Reading a Binder Surface: A Guided Walk Along a Bacterial mRNA Interferase

The target is an mRNA interferase from bacteria, one of a family of toxins that cut messenger RNA; the sequence used here may be one domain of it. The binder is a minibinder of 64 residues. Every structure and every outcome below is computed, and none has been measured in an assay, so whether any of these designs really binds is unknown.

Target sequence: MERGEIWYAVWPADPGKKERPVLIVSNAYRNRAKNLLDVVVVKLTGLHRTDNNVKPVNANEDVVIKLKKDTIIRCGSLYTIEKAMLKSNKGRLSNTVMKDVDEKLRNVLSL

Starting binder sequence: GFEEEVERFIRAAAKNSPSDALYLRILWEAIKKAKDPETKREGRQQLEAFMRILEEQARRRASQ

Predicted starting complex, target first:
């Protein structure tokens, strides 16, 4: 598992154990270290509501991308998750997209 | 008019943030396609709020 990969993950406290999309944002050392059981992720959500209206996007914290569907990367929704909860790899974002994600993360964390 | 302003923001955003340009495009096309006037108004308010944030970001970059 690598920084910039999209995974579907199961949250331990989530009822129904629904898989949810997340983006790995932790560095290579943490991701690869066998003695570190967790990675840092941000949540993904669809851009469109069930009524097909467009969800609000925060220019300071969010990145919008086009995958199979229009998607919001919520960089303000930052979580530590066990590596074991990452169930399936759905691809890797381009370096261009990850540059945008980096900027939003720096803003969210005041770095 | 307003459409020209939106298109200007999209072109400017594309230089710095393909994400912002993509969202602006998607939201603007959704506003134009919407049949319900309340939906168009809400969408325009959302678009204007986003553009204000982009202006604030641009001002911060210019002052660095």
């Amino acid at each position: 598992m690598e920084r910039g990969e999209i995974w579907y993950a199961v949250w331990p406290a989530d009822p129904g154990k629904k898989e949810r999309p997340v983006l790995i944002v932790s560095n290579a050392y943490r991701n690869r270290a066998k003695n570190l059981l967790d990675v840092v992720v941000v949540k993904l959500t669809g851009l469109h509501r069930t009524d097909n209206n467009v969800k609000p996007v925060n220019a300071n914290e969010d990145v919008v991308i086009k995958l199979k569907k229009d998607t919001i990367i919520r960089c303000g929704s930052l979580y530590t998750i066990e590596k074991a909860m990452l169930k399936s790899n759905k691809g890797r974002l381009s370096n261009t997209v990850m540059k945008d994600v980096d900027e939003k993360l720096r803003n969210v964390l005041s770095l | 008019g307003f459409e020209e302003e939106v298109e200007r923001f999209i072109r400017a955003a594309a230089k710095n943030s393909p994400s912002d340009a993509l969202y602006l495009r998607i939201l603007w096309e959704a506003i134009k396609k919407a049949k319900d006037p309340e939906t168009k108004r809400e969408g325009r308010q959302q678009l204007e709020a986003f553009m204000r944030i982009l202006e604030e970001q641009a001002r911060r970059r210019a002052s660095q």

The site on the target is a long loop, L47 to N60, beside strand residues D62 to K66 and D70, with D100 on a nearby helix. It mixes nonpolar side chains (V54, P56, V57, A59, V63, V64) with asparagines and a few charges. The binder meets it with helix 2 and helix 3. In the starting model, binder residues L22, Y23, I26 and L27 pack against the target, as do F50 and I53, while S19, Q46 and Q57 add hydrogen bonds. Each variant below changes the current lead, the best design so far. Try to answer each question before reading on.

Variant 1. What does F2->L do, trading an aromatic side chain for a smaller nonpolar one on the binder's helix 1?
Prediction: predicted affinity increases, and this variant becomes the current lead. Neither F2 nor L2 has a steady contact with the target. The one recorded gain is elsewhere, where the binder's Q46 now packs on the target's P56. That hardly explains the result, so the cause stays open.

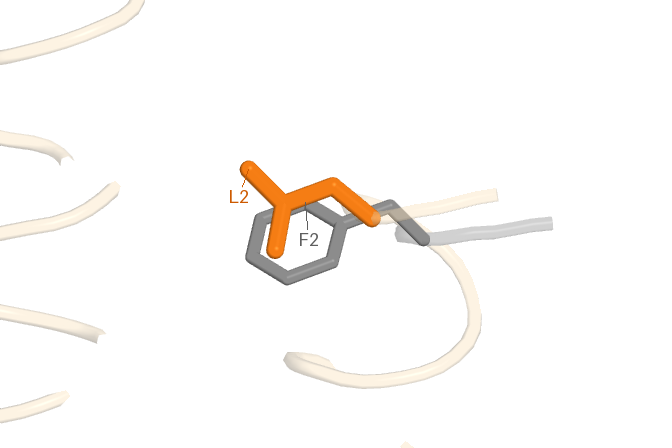
Close-up of the F2->L mutation, with the old side chain in gray and the new one in orange; no target residue, which would be blue, is close enough to be drawn. Dashes in these pictures mark polar contacts in a single prediction; the text counts only contacts that most of the models share.

Variant 2. What if I53->V trims a single carbon from a nonpolar side chain on helix 3?
Prediction: predicted affinity holds steady, and the lead stays as it was. The binder's I53 packs on the target's A59, and V53 does the same. Both side chains are nonpolar and similar in size, which probably accounts for the tie.

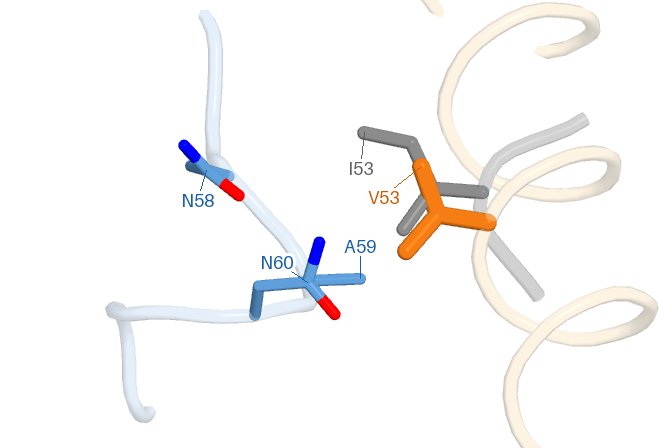
Close-up of the I53->V mutation near target residues N58, A59 and N60.

Variant 3. How does the complex respond to L27->F, which puts a flat aromatic ring on helix 2?
Prediction: predicted affinity decreases sharply, so the lead is kept. Position 27 packs on the target's V54 before and after. What disappears is next door: the binder's Q46 loses its hydrogen bond to the backbone of V54 and its packing on P56. The larger ring may not fit here without disturbing its surroundings.

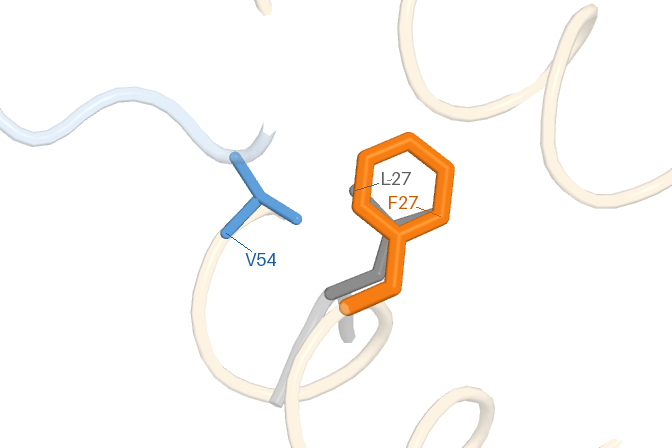
Close-up of the L27->F mutation beside target residue V54.

Variant 4. Glycine has no side chain; what does G43->H bring to helix 3?
Prediction: predicted affinity increases, and this variant is the new lead. G43 has no steady contact with the target. H43 packs on the target's N53 and V54, and its side chain hydrogen-bonds to the backbone of V54. A polar ring that can both pack and hydrogen-bond seems to suit this stretch of loop.

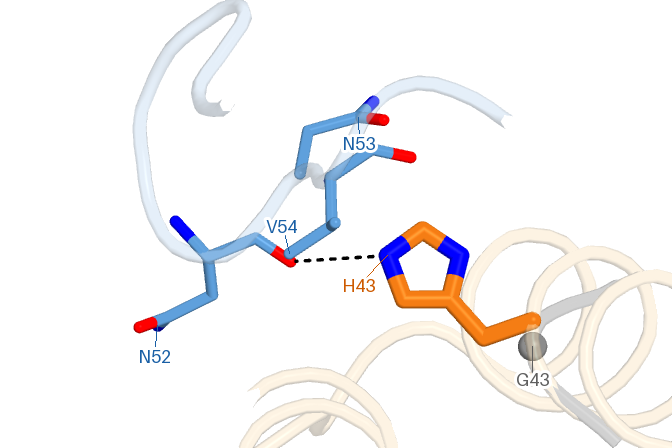
Close-up of the G43->H mutation near target residues N52, N53 and V54.

Variant 5. Can a nonpolar side chain stand in for a polar one in Q46->V, on helix 3?
Prediction: predicted affinity is essentially unchanged, and the lead stays. Q46 hydrogen-bonds to the backbone of the target's V54 and packs on P56; V46 keeps only the packing. The likely reading is that nonpolar contact with the proline makes up for the lost hydrogen bond.

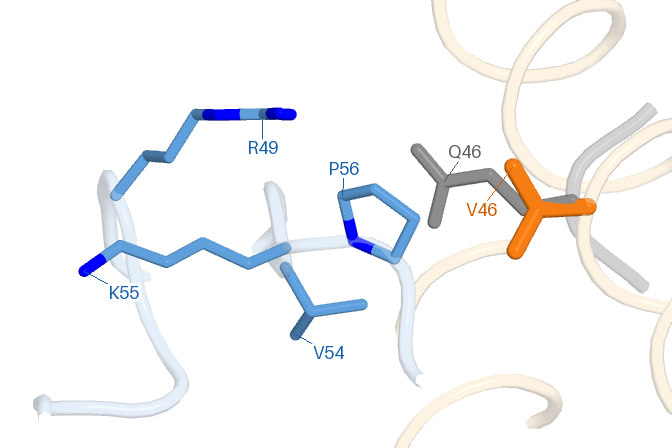
Close-up of the Q46->V mutation near target residues R49, V54, K55 and P56.

Variant 6. What follows from T39->V + Q46->V + Q57->R, three mutations along helix 3?
Prediction: predicted affinity stays level, and the lead does not change. Position 39 makes only marginal contact with the target, before and after. V46 again keeps the packing on P56. Q57 gives up hydrogen bonds to the backbone of A59 and to N60, and R57 sits near K104 of the target, a like charge that should not help. The set shows no net cost, though any opposing effects inside it are hidden.

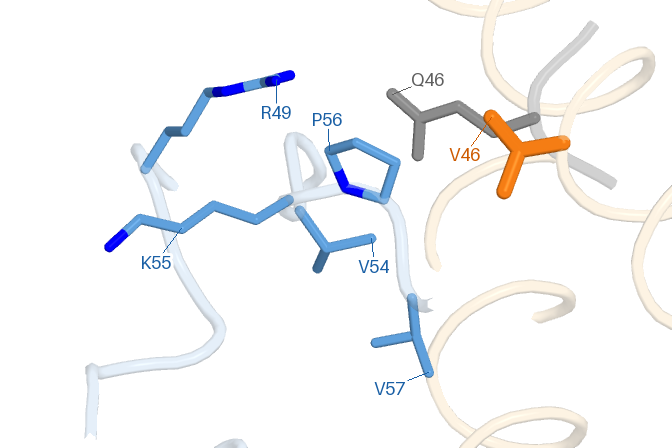
Close-up of the Q46->V mutation, from the triple variant, near target residues R49, V54, K55, P56 and V57.

Variant 7. What does L54->F do, adding bulk at a nonpolar position on helix 3?
Prediction: predicted affinity decreases, and the lead is retained. L54 only grazes the target's A59, and F54 has no steady contact at all. The binder's R61 gains a salt bridge with the target's E103, while Q46 loses its hydrogen bond to the backbone of V54. The new salt bridge evidently does not rescue the variant, and the extra bulk may be poorly placed.

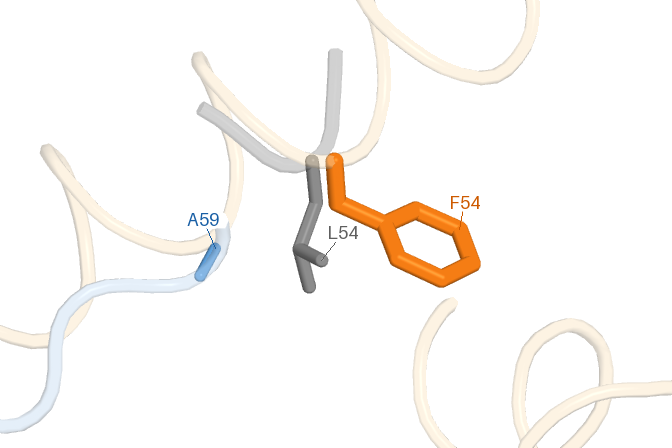
Close-up of the L54->F mutation beside target residue A59.

Variant 8. And E7->R + Q46->V + F50->Y, which reverses a charge on helix 1, removes a polar group on helix 3 and adds a hydroxyl there?
Prediction: predicted affinity increases, and this variant takes over as the lead. Position 7 has no steady target contact in either form. V46 keeps its packing on the target's P56, and Y50 packs on V57 and A59 just as F50 does. Since Q46->V alone is neutral in the earlier lead, the gain probably involves E7->R, F50->Y or the combination, but the contacts do not say which.

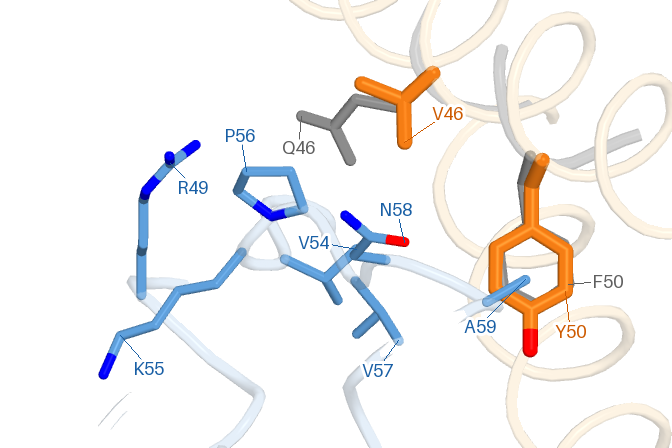
Close-up of the F50->Y and Q46->V mutations near target residues R49, V54, K55, P56, V57, N58 and A59.

Variant 9. What happens with L22->F + K33->T + Y50->V, two mutations on helix 2 and one on helix 3?
Prediction: predicted affinity decreases sharply, leaving the lead in place. F22 reaches more of the target than L22 does, adding K66 and D70 to V64 and I65. Against that, T33 loses a backbone hydrogen bond to N52, and V50 hardly meets V57 and A59. The smaller side chain at 50 is a plausible weak point, but the three mutations cannot be separated.

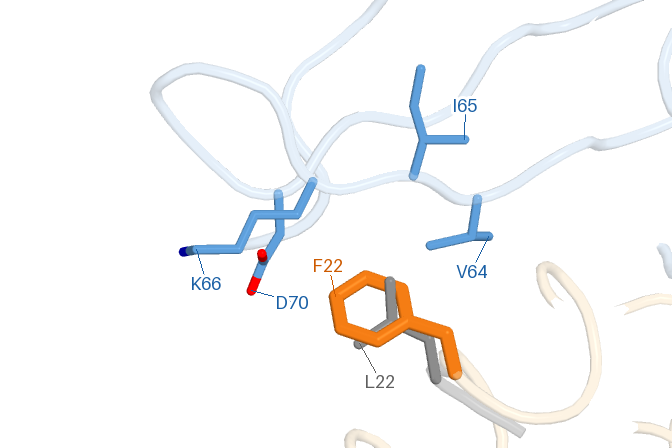
Close-up of the L22->F mutation near target residues V64, I65, K66 and D70.

Variant 10. Does helix 2 have room for A30->H, a much larger and more polar side chain?
Prediction: predicted affinity decreases, so the lead stands. A30 packs on the target's N52, whereas H30 packs on V54 instead. The binder's L27 also gains packing on V54, but K33 loses its packing on N52. The bulk of histidine probably shifts this part of the interface away from N52.

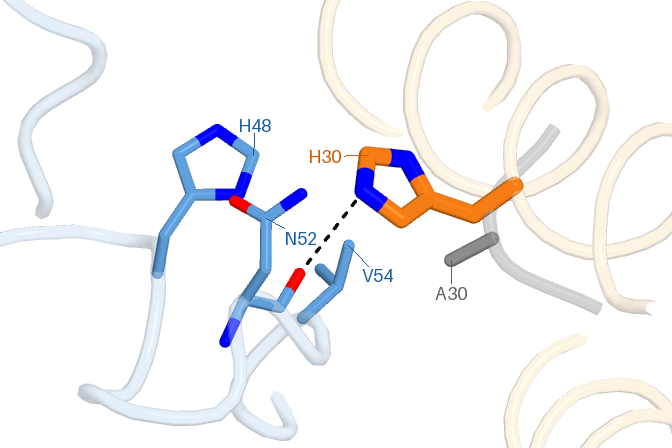
Close-up of the A30->H mutation near target residues H48, N52 and V54.

Variant 11. What is the effect of Y23->F + Y50->G + R60->D, spread over helices 2 and 3?
Prediction: predicted affinity decreases sharply, and the lead remains. In the lead, Y23 packs on the target's L47, V57 and V64 and hydrogen-bonds to the backbone of K55 and V57; Y50 packs on V57 and A59; R60 only brushes N60. The variant's modelled pose is too uncertain to read contacts from. Losing one hydroxyl and one whole aromatic side chain may both matter, but the blame cannot be divided.

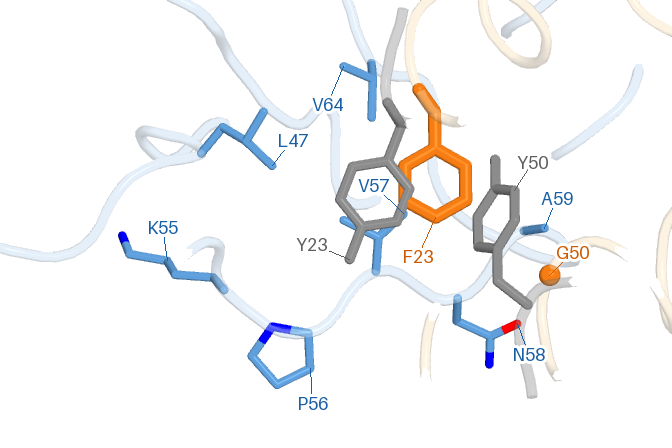
Close-up of the Y23->F and Y50->G mutations near target residues L47, K55, P56, V57, N58, A59 and V64.

Variant 12. What does S19->W do, replacing a small polar residue on helix 2 with the largest side chain of all?
Prediction: predicted affinity decreases sharply, and the lead is unchanged. S19 packs on the target's V63 and hydrogen-bonds to the backbone of V64. With tryptophan, no reliable placement emerges, so there are no new contacts to compare. Sheer size is the likely problem.

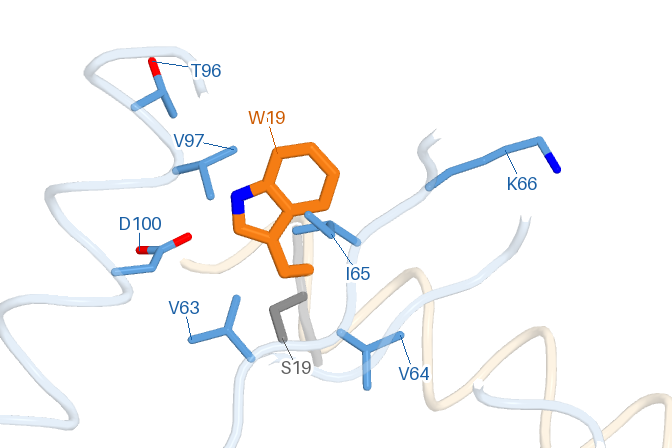
Close-up of the S19->W mutation near target residues V63, V64, I65, K66, T96, V97 and D100.

Variant 13. How much does charge count in K33->E, near the end of helix 2?
Prediction: predicted affinity holds level, and the lead is kept. K33 packs on the target's N52 and also hydrogen-bonds to it through its own backbone. E33 keeps the packing but not the hydrogen bond. N52 is uncharged, which may be why either sign of charge is accepted.

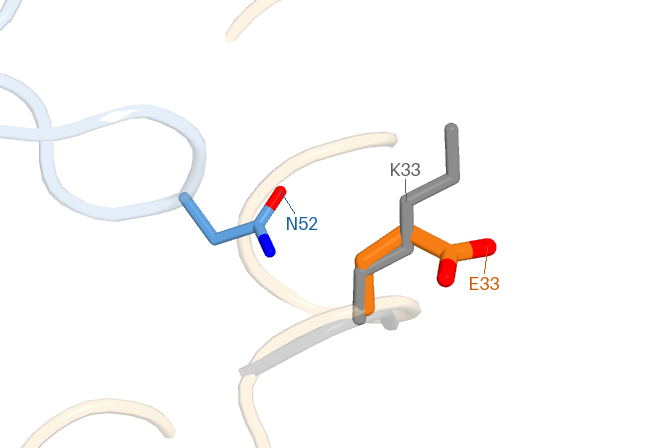
Close-up of the K33->E mutation beside target residue N52.

Variant 14. What becomes of the design with S19->D + Y23->Q + Y50->N, three polar replacements?
Prediction: predicted affinity decreases sharply, and the lead holds its place. The lead's S19 contacts V63 and V64 of the target, Y23 spans L47, V57 and V64 with hydrogen bonds to the backbone of K55 and V57, and Y50 covers V57 and A59. No trustworthy pose replaces these. Two aromatic side chains are lost from a largely nonpolar patch, a likely cause, though S19->D may contribute.

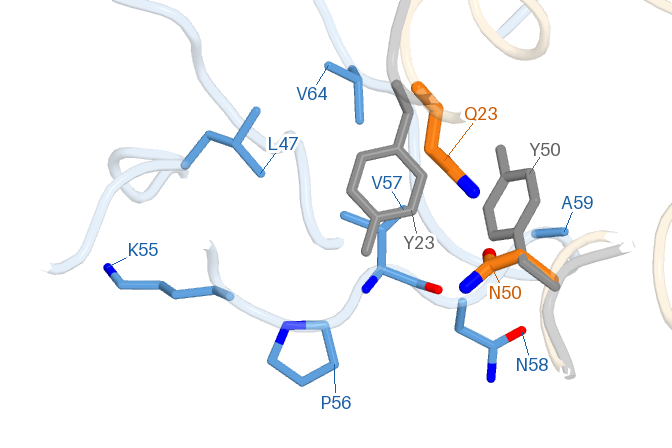
Close-up of the Y23->Q and Y50->N mutations, with the variant laid onto the earlier design's pose, near target residues L47, K55, P56, V57, N58, A59 and V64.

Variant 15. Is there anything to gain from V46->I, one carbon more on helix 3?
Prediction: predicted affinity barely moves, and the lead stays. Both V46 and I46 pack on the target's P56. Around them, the binder's L22, I26 and H43 pick up packing on K66, V54 and V54 respectively, while A30 loses N52. These small shifts appear to cancel out.

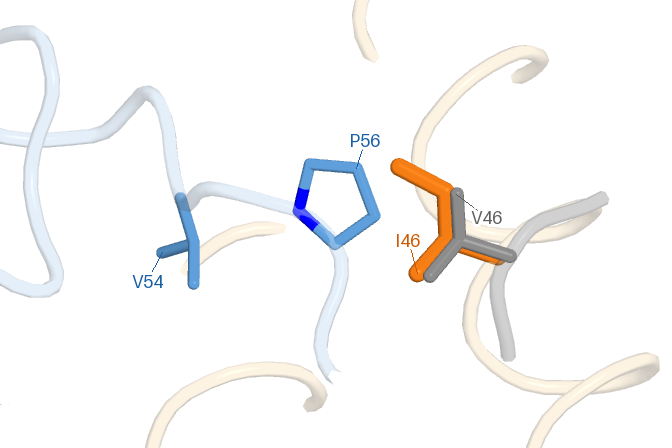
Close-up of the V46->I mutation near target residues V54 and P56.

Variant 16. What do H43->L + Y50->F + Q57->S do together on helix 3?
Prediction: predicted affinity decreases, and the lead survives. H43 packs on the target's N53 and hydrogen-bonds to the backbone of V54; L43 only skims that loop. F50 packs on V57 and A59 as Y50 does. S57 loses the hydrogen bonds that Q57 makes to the backbone of A59 and to N60. Lost hydrogen bonding is a reasonable explanation, but no single mutation can be held responsible.

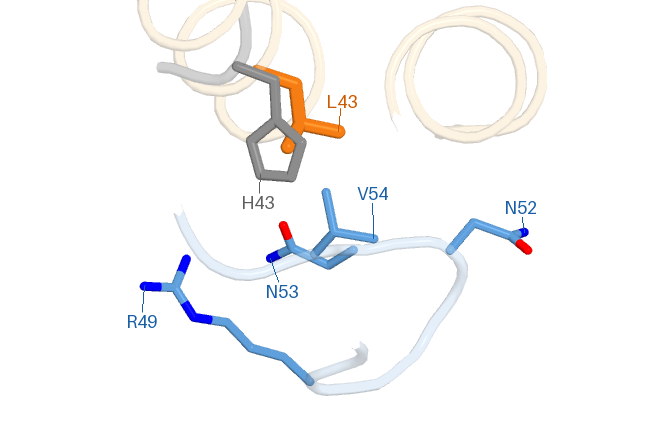
Close-up of the H43->L mutation near target residues R49, N52, N53 and V54.

Variant 17. What about S19->I + I26->Y + I53->V, which changes two positions on helix 2 and one on helix 3?
Prediction: predicted affinity decreases sharply, and the lead is untouched. In the lead, S19 meets V63 and V64 of the target, I26 packs on L47 and D70, and I53 packs on A59. The variant yields no dependable pose. I53->V is neutral by itself in an earlier lead, so suspicion falls on the two bulkier replacements, at 19 and 26, without deciding between them.

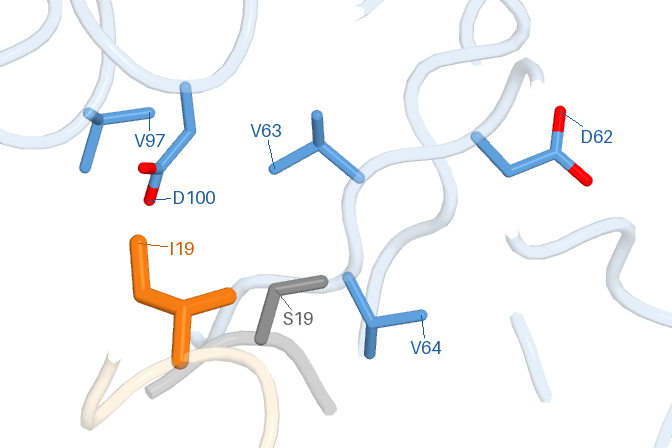
Close-up of the S19->I mutation near target residues D62, V63, V64, V97 and D100.

Variant 18. Finally, what does Y23->S do alone, cutting a large aromatic side chain on helix 2 down to a small polar one?
Prediction: predicted affinity decreases, and the lead stays. Y23 packs on the target's L47, V57 and V64 and hydrogen-bonds to the backbone of K55 and V57; S23 scarcely reaches V64. Other binder residues find new partners, including a salt bridge from D20 to K104, yet they do not make up the difference. Serine is probably too small to fill the tyrosine's place.

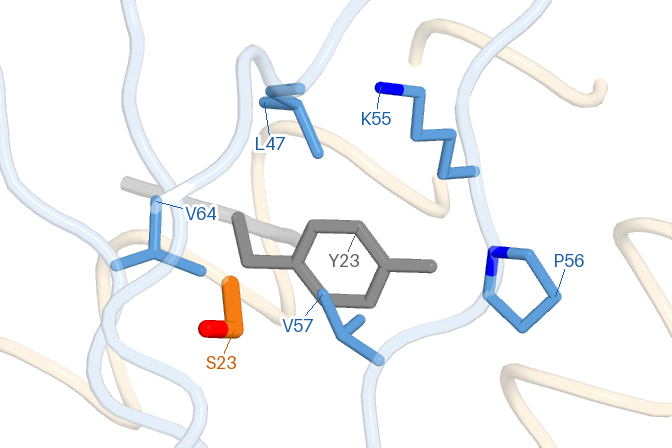
Close-up of the Y23->S mutation near target residues L47, K55, P56, V57 and V64.

The best design overall is therefore the lead set by variant 8, which carries F2->L, E7->R, G43->H, Q46->V and F50->Y. Its predicted affinity is far higher than that of the starting design, and its modelled interface is confident.

Final binder sequence: GLEEEVRRFIRAAAKNSPSDALYLRILWEAIKKAKDPETKREHRQVLEAYMRILEEQARRRASQ

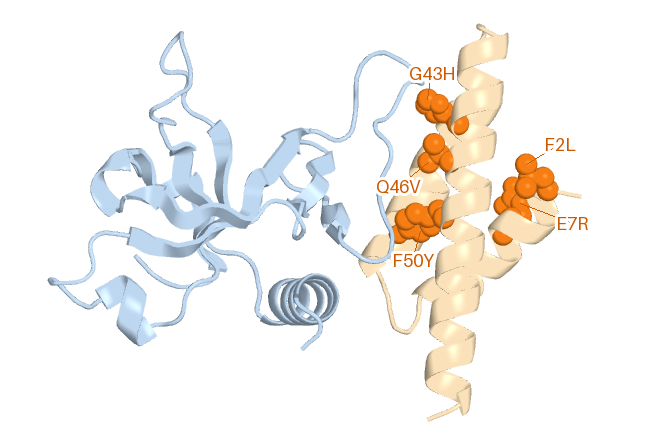
The whole final complex, with the target in pale blue, the binder in pale orange, and the side chains that differ from the start shown as orange spheres.

What does this target want from a binder? The predictions favor a tyrosine at binder position 23, where it covers the target's L47, V57 and V64 and hydrogen-bonds to the loop backbone; serine alone is worse there. They favor a small polar serine at 19, against V63 and V64. Tryptophan fails there by itself, and aspartate and isoleucine appear only in failing combinations.

Along the loop, histidine at 43 is favored over glycine, while leucine there has been seen only in a weaker combination. Position 46 accepts glutamine, valine or isoleucine, provided it packs on P56. At 50, an aromatic side chain over V57 and A59 looks wise: valine, glycine and asparagine all occur in sharply worse variants, though never alone. Leucine is preferred to phenylalanine at 27 and 54, and alanine to histidine at 30. Positions 33 and 53 are more forgiving, taking lysine or glutamate and isoleucine or valine. The role of Q57 is unsettled, since its hydrogen bonds are lost once without net cost and once in a weaker combination.

The main things to avoid are added bulk where helix 2 sits close to the target, and the loss of aromatic cover over the nonpolar patch. New contacts alone are a poor guide, because several weaker variants gain some. The benefit of F2->L, which touches nothing on the target, is a reminder that contacts do not explain everything.